# Substitutions in a nanobody against a bacterial BRCT domain-containing protein

The starting design is a 125-residue nanobody with no well-defined placement on its target, a bacterial BRCT domain-containing protein. All structures and binding changes here come from computation, not measurement.

Target sequence: MEGVAGKVFVLTGTLSAPRPEWKTSIEAAGGKVAGTVSAKTDYLVAGESAGSKLQKAEDLGVTVMDETDLNALLNKE

Starting nanobody: QVQLVESGGGSVQAGGSLRLSCVASGDIDSIYSLGWFRQAPGKEREGVAALDTRDGTTYYADSVKGRFTVSLDNAKNTVYLQMNSLKPEDTALYYCAASAFPDDDKLNPGDYDYWGQGTQVTVSA

Computed backbone of the complex, before any changes:
């Protein structure tokens, strides 16, 4: 499954590791990580207390996933 | 990795003042925001005040505007929260936090990547 390569992710909310560590993993798999949600965002990865980025993602129709979903994508290699 | 250590908490009567300090160490050049958050018993953690480390812009929750001031001493890598005109409803465990991303919402705890241990502030009526 190649769900990461070429995709733009935004990370928000409390995840199991700091977002910079997740960014490193996503980039190693060929994805990109942005700081803000936009029309170019493919996925919002939402942890606990996701805040206003979740609302932006819903307003723009950006697909929302959780940490479990992201791990599944990253572990497919 | 960024380590954050808070100090300055304590007990004070309503109307009093306290200043919290948070010393940052480690990879501090990667930090975009430094913020103060608080959590009262039975409540969710909420943003109190934050500072953009690149341009110095400050952000405050409505409940503390005019009473609290956040500031940064770059020479000491220390962020301060000056709390004046304290009220019993300010009683909480106060946390220092750092964000490694240029987020839109500086007061969202979910967008902070590194956290201190917390320091207790208790305000008596």
């Amino acid at each position: 499954m190649e769900g990461v390569a070429g995709k733009v992710f935004v990370l928000t909310g409390t995840l199991s590791a700091p977002r910079p560590e997740w960014k490193t993993s996503i980039e190693a798999a060929g994805g990109k990580v942005a700081g803000t949600v936009s029309a170019k965002t493919d996925y919002l990865v939402a942890g606990e207390s996701a805040g206003s980025k979740l609302q932006k993602a819903e307003d723009l129709g950006v697909t929302v996933m959780d940490e479990t979903d992201l791990n599944a994508l990253l572990n497919k290699e | 990795q960024v380590q954050l250590v808070e100090s300055g908490g304590g007990s004070v009567q309503a109307g009093g003042s306290l200043r919290l300090s948070c010393v940052a160490s480690g990879d501090i050049d990667s930090i975009y925001s430094l913020g103060w958050f608080r959590q009262a018993p039975g409540k969710e953690r909420e943003g109190v005040a934050a500072l953009d480390t690149r341009d110095g812009t400050t952000y405050y929750a409505d409940s503390v505007k005019g009473r609290f001031t956040v500031s940064l001493d770059n020479a000491k890598n220390t962020v301060y929260l000056q709390m004046n005109s304290l009220k019993p409803e300010d009683t909480a465990l106060y946390y220092c936090a750092a964000s490694a991303f240029p987020d839109d919402d500086k007061l969202n705890p979910g967008d902070y990547d590194y956290w201190g241990q917390g320091t207790q502030v208790t305000v008596s009526a």

Residues are numbered sequentially along each chain, not by an antibody scheme.

## D105->W + G110->K

Q: Does D105->W + G110->K give the target a stronger partner than the starting design?

A: No, it is predicted to give a weaker one. The substitutions put a large aromatic ring and a positive charge into CDR3. Neither design has a reliable placement, so contacts cannot explain the difference. The starting design stays.

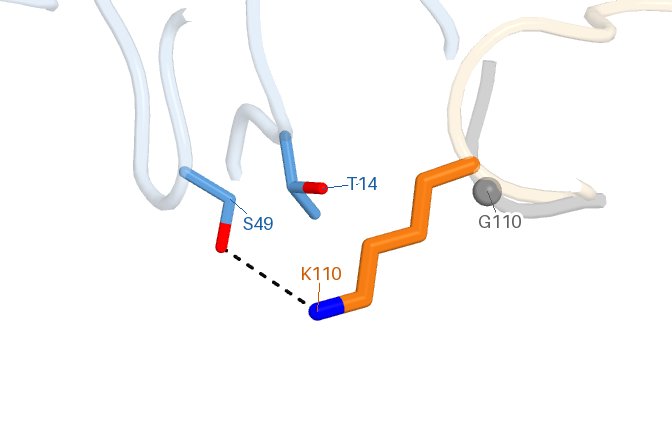
G110->K near target T14 and S49, with the old binder overlaid on the new pose, the old side chain gray, the new one orange and target residues blue. Each close-up shows one of several predicted models, with close polar atoms joined by dashes; only those that persist from model to model count as bonds in the text.

## D29->L + A100->F

Q: What is the binding outcome of D29->L + A100->F?

A: Predicted binding improves, and both substitutions are carried forward. The nanobody now takes a defined position, with F100 in CDR3 resting against target P20, while L29 in CDR1 makes no lasting contact. Aromatic rings pair well with proline, so F100 is a plausible contributor, but neither substitution is tested alone.

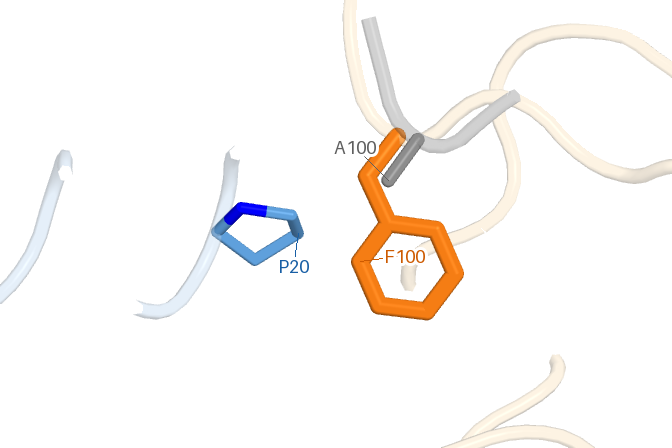
A100->F beside target P20.

## D55->S

Q: Is the D55->S variant a stronger binder than the best design so far?

A: No, it is modelled as about equivalent. Neither aspartate nor serine at this CDR2 position holds a contact with the target, which probably explains why removing the charge matters little. The binder keeps D55.

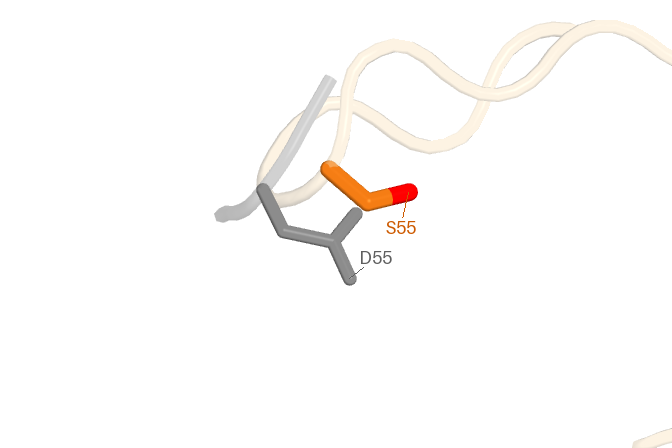
D55->S, with no target residue close enough to draw.

## D105->E + D113->Q

Q: Should D105->E + D113->Q be considered a gain-of-binding variant?

A: No, it loses a great deal of predicted binding and is dropped. Beforehand, D105 in CDR3 only grazes target S52. D113, in the same loop, lies against target R19 and P20, forming a salt bridge with R19 and a hydrogen bond to its backbone. The variant has no dependable placement. Neutral glutamine cannot form that salt bridge, a likely cause, though the longer side chain at binder position 105 may contribute.

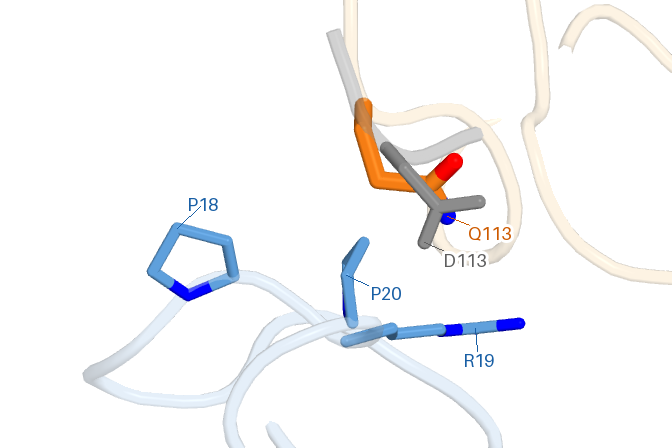
D113->Q with target P18, R19 and P20.

## P109->R

Q: Is the P109->R variant an improvement over the best design so far?

A: Yes, it is a predicted improvement, and it is kept. Proline at this CDR3 position has no consistent contact, whereas arginine touches target S49 and hydrogen-bonds to it. The gain may come from a long polar side chain reaching that target loop, from lifting proline's backbone constraint, or from both.

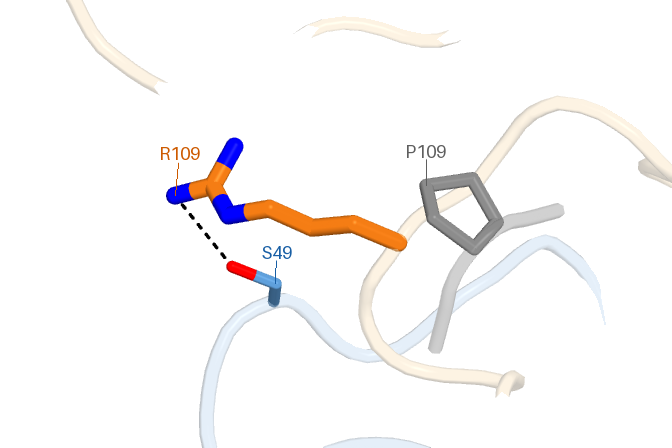
P109->R beside target S49.

## G110->S + D111->E

Q: Is the G110->S + D111->E variant likely to gain or lose affinity?

A: It is expected to lose affinity, so the pair is set aside. In CDR3, G110 forms backbone-to-backbone hydrogen bonds with target G13 and T14. Serine loses that pairing, instead pressing on target G13 and S49 and bonding to T14 and the backbone of E48 and S49.

Binder E111 keeps the aspartate's links to target T12 and R19, but trades a bond to the G13 backbone for one to that of G51. Elsewhere, binder D103 stops resting on target K53, and binder R109 loses its bond to target S49. The loop seems to shift, though this variant alone cannot show which substitution is responsible.

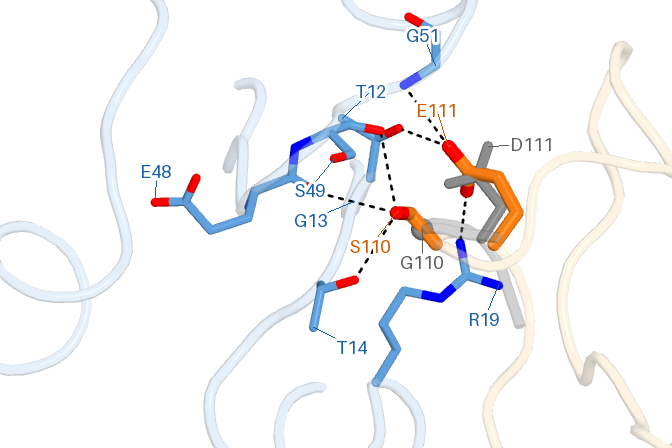
G110->S + D111->E among target T12, G13, T14, R19, E48, S49 and G51.

## T57->R

Q: Does T57->R give the target a stronger partner than the best design so far?

A: No, the prediction is a roughly equivalent one. This CDR2 position makes no persistent contact as threonine or as arginine, so the added length and charge apparently find nothing to engage. The binder retains T57.

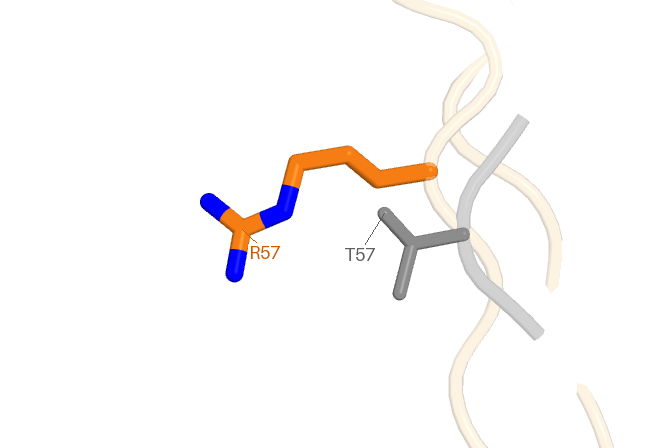
T57->R, with no target residue near enough to appear.

## K106->Y

Q: How is the binding outcome of K106->Y best characterised?

A: Computed binding is essentially unchanged, and K106 stays. Although this position is in CDR3, neither lysine nor tyrosine steadily engages the target. Binder D103 no longer lies against target K53, at no evident cost.

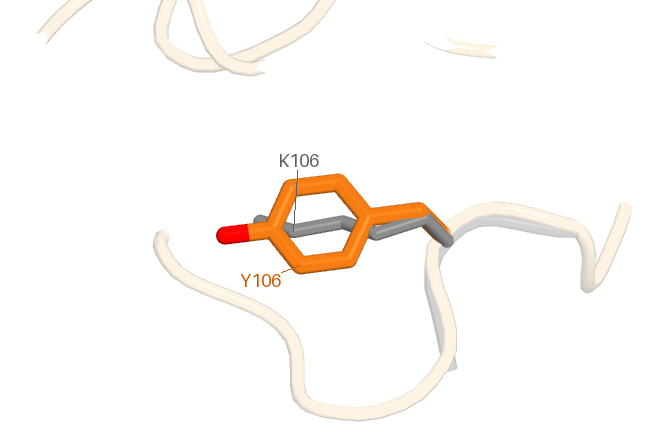
K106->Y, with no target residue within drawing range.

## D113->W

Q: Is the D113->W variant a stronger binder than the best design so far?

A: No, it is predicted to be far weaker and is discarded. The CDR3 aspartate grips both the charged side chain and the backbone of target R19, at the start of a helix. With tryptophan, the nanobody has no settled position. A bulky neutral ring cannot supply the salt bridge and may also crowd the site.

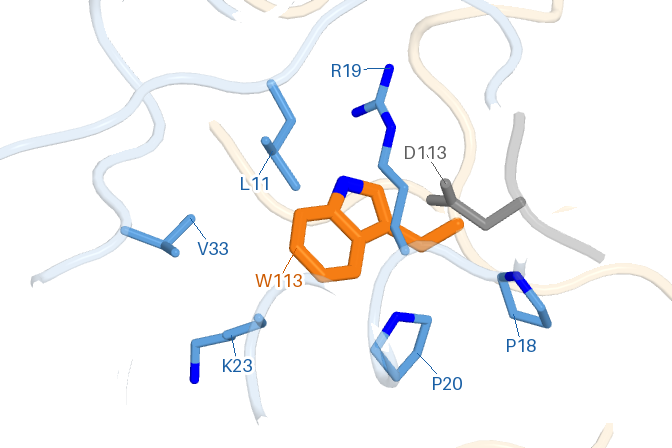
D113->W with target residues including P18, R19, P20 and K23.

## D111->E

Q: Should D111->E on its own be considered a gain-of-binding variant?

A: Yes, it shows a large predicted gain and becomes the best design so far. Glutamate preserves this CDR3 position's hydrogen bond to target T12, along with its salt bridge and backbone-mediated bond to target R19. One carbon longer, it also nestles against T12 and bonds to the backbone of target G51 in place of G13. Binder D105 now settles against target S52 and bonds to its backbone.

The same charge with more reach appears to fit better. Since the earlier pair differs from this variant only by G110->S, the serine is implicated in that loss.

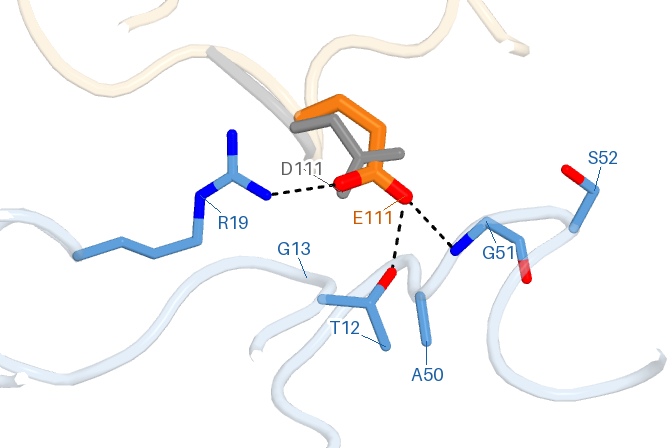
D111->E among target T12, G13, R19, A50, G51 and S52.

## F101->V

Q: Is the F101->V variant an improvement for binding the target?

A: No, it is modelled as a large step backward, so F101 remains. This CDR3 phenylalanine spreads across R19, P20 and K23 on a target helix, where proline and the long stems of the basic residues offer nonpolar surface. With valine, no reliable placement emerges. Valine is hydrophobic too, but probably too small to cover the patch.

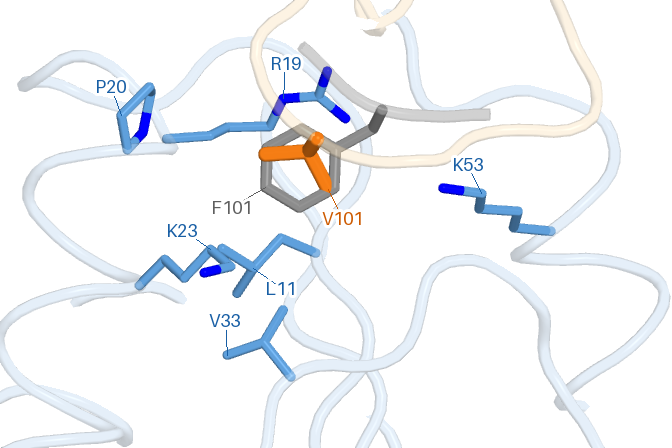
F101->V with target residues including R19, P20 and K23.

## P102->D

Q: Is P102->D likely to raise or lower affinity for the target?

A: It lowers predicted affinity sharply and is not kept. The CDR3 proline sits against target G35, while aspartate only brushes target G35 and K53. Binder D105 also loses its close fit and backbone bond with target S52. Proline may both cover the glycine and hold the loop in shape, jobs that suit a flexible, charged residue poorly.

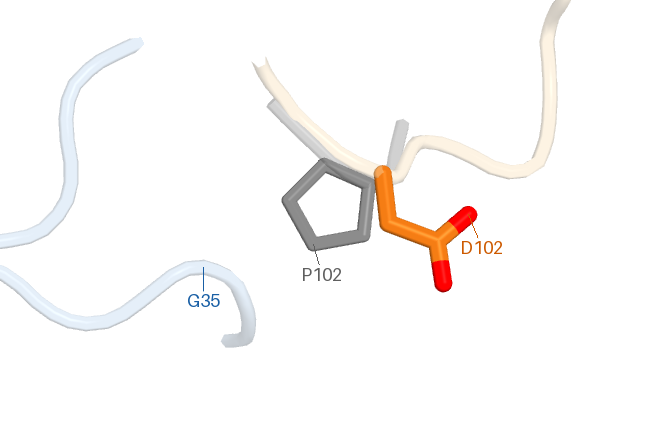
P102->D beside target G35.

## G110->Y

Q: Does G110->Y give the target a stronger partner than the best design so far?

A: No, it is computed to give a far weaker one, and G110 stays. Tyrosine adds contact between CDR3 and target T14, E48 and S49 and keeps the backbone pairing with T14, but loses the pairing with G13. The backbone of binder P102 gains a bond to target K53, yet binder D105 and N108 lose their bonds to the backbone of target S52 and S49, respectively. As with serine, a side chain here seems to disturb the close approach that glycine allows.

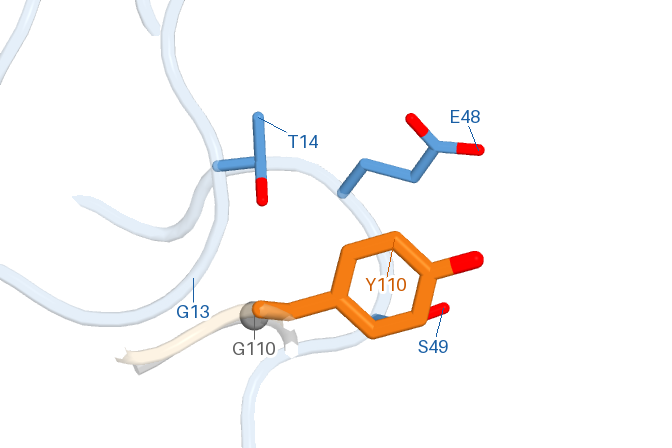
G110->Y with target G13, T14, E48 and S49.

## D113->R

Q: What binding outcome follows from D113->R?

A: Predicted binding is severely impaired, and D113 is retained. The substitution puts a positive charge where CDR3 had a salt bridge with target R19, and the nanobody loses its defined position. Repulsion may contribute, but neutral tryptophan also fares badly, so loss of the small acidic side chain is the likelier common cause.

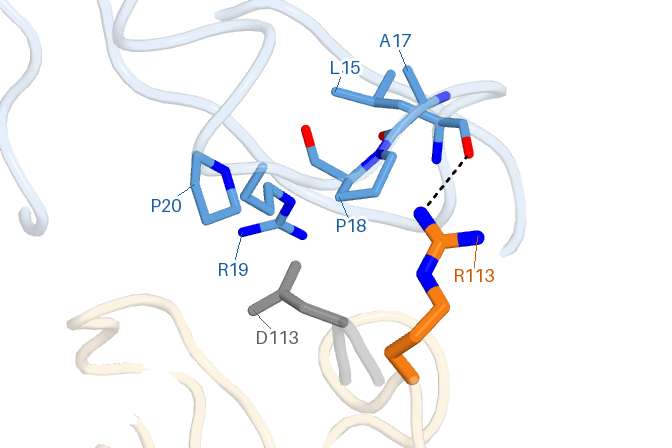
D113->R with target L15, A17, P18, R19 and P20.

## D103->R + R109->I

Q: Is the D103->R + R109->I variant a stronger binder than the best design so far?

A: No, it is expected to be much weaker, and neither CDR3 substitution is kept. Binder D103 forms salt bridges with target R19 and K53, whereas binder R109 by now only skims target T14 and S49. The variant cannot be placed with confidence. Reversing a charge between two basic residues is the more obvious suspect, but the two effects are not separated.

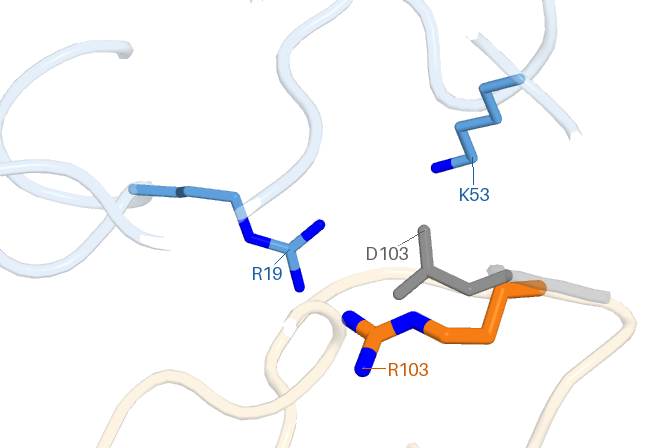
D103->R with target R19 and K53.

## F100->E

Q: Does F100->E count as a gain-of-binding variant?

A: No, it suffers a large predicted loss, so F100 stays. Like the ring it replaces in CDR3, glutamate touches target P20, and target K53 gains a salt bridge with binder E111 and a bond to the backbone of binder P102. However, binder D103 loses its salt bridges to target R19 and K53, and binder D105 no longer rests on target S52. An acid is probably a poor partner for proline's nonpolar ring, and it appears to rearrange the nearby charge pairs.

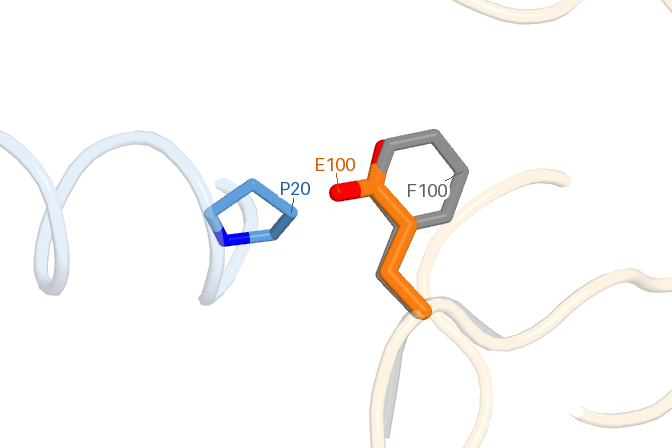
F100->E beside target P20.

## The resulting design

The best design overall carries D29->L + A100->F + P109->R + D111->E. It is predicted to bind far better than the start, with moderate confidence in the modelled interface.

Final nanobody: QVQLVESGGGSVQAGGSLRLSCVASGDILSIYSLGWFRQAPGKEREGVAALDTRDGTTYYADSVKGRFTVSLDNAKNTVYLQMNSLKPEDTALYYCAASFFPDDDKLNRGEYDYWGQGTQVTVSA

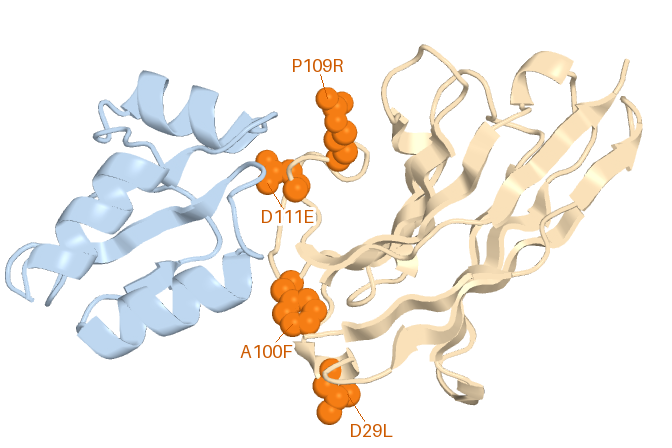
The whole final complex, with the target pale blue, the binder pale orange and the side chains that differ from the start as orange spheres.

## What this target wants from a binder

The predictions favor an interface carried by CDR3 and organised around target R19. Binder D103, E111 and D113 all form salt bridges with it, D103 also reaches target K53, and binder S99 adds a hydrogen bond to R19. At binder position 111, glutamate is strongly preferred to aspartate.

They also favor rings against the neighbouring nonpolar surface: binder F100 on target P20, F101 across target R19, P20 and K23, and P102 on target G35. Binder Y114, never varied, covers target P18 and P20.

Along the target's loops, glycine is favored at binder position 110, where it pairs with the backbone of target G13 and T14. Binder D105 and N108 hydrogen-bond to target S52 and S49, respectively. Arginine does better than proline at binder position 109, although its final contact is light.

The predictions argue against removing or reversing the acidic charges around target R19, shrinking binder F101, placing acids at binder positions 100 or 102, and adding a side chain at 110. The substitutions tried at binder positions 55, 57 and 106, which lie outside the interface, make little predicted difference.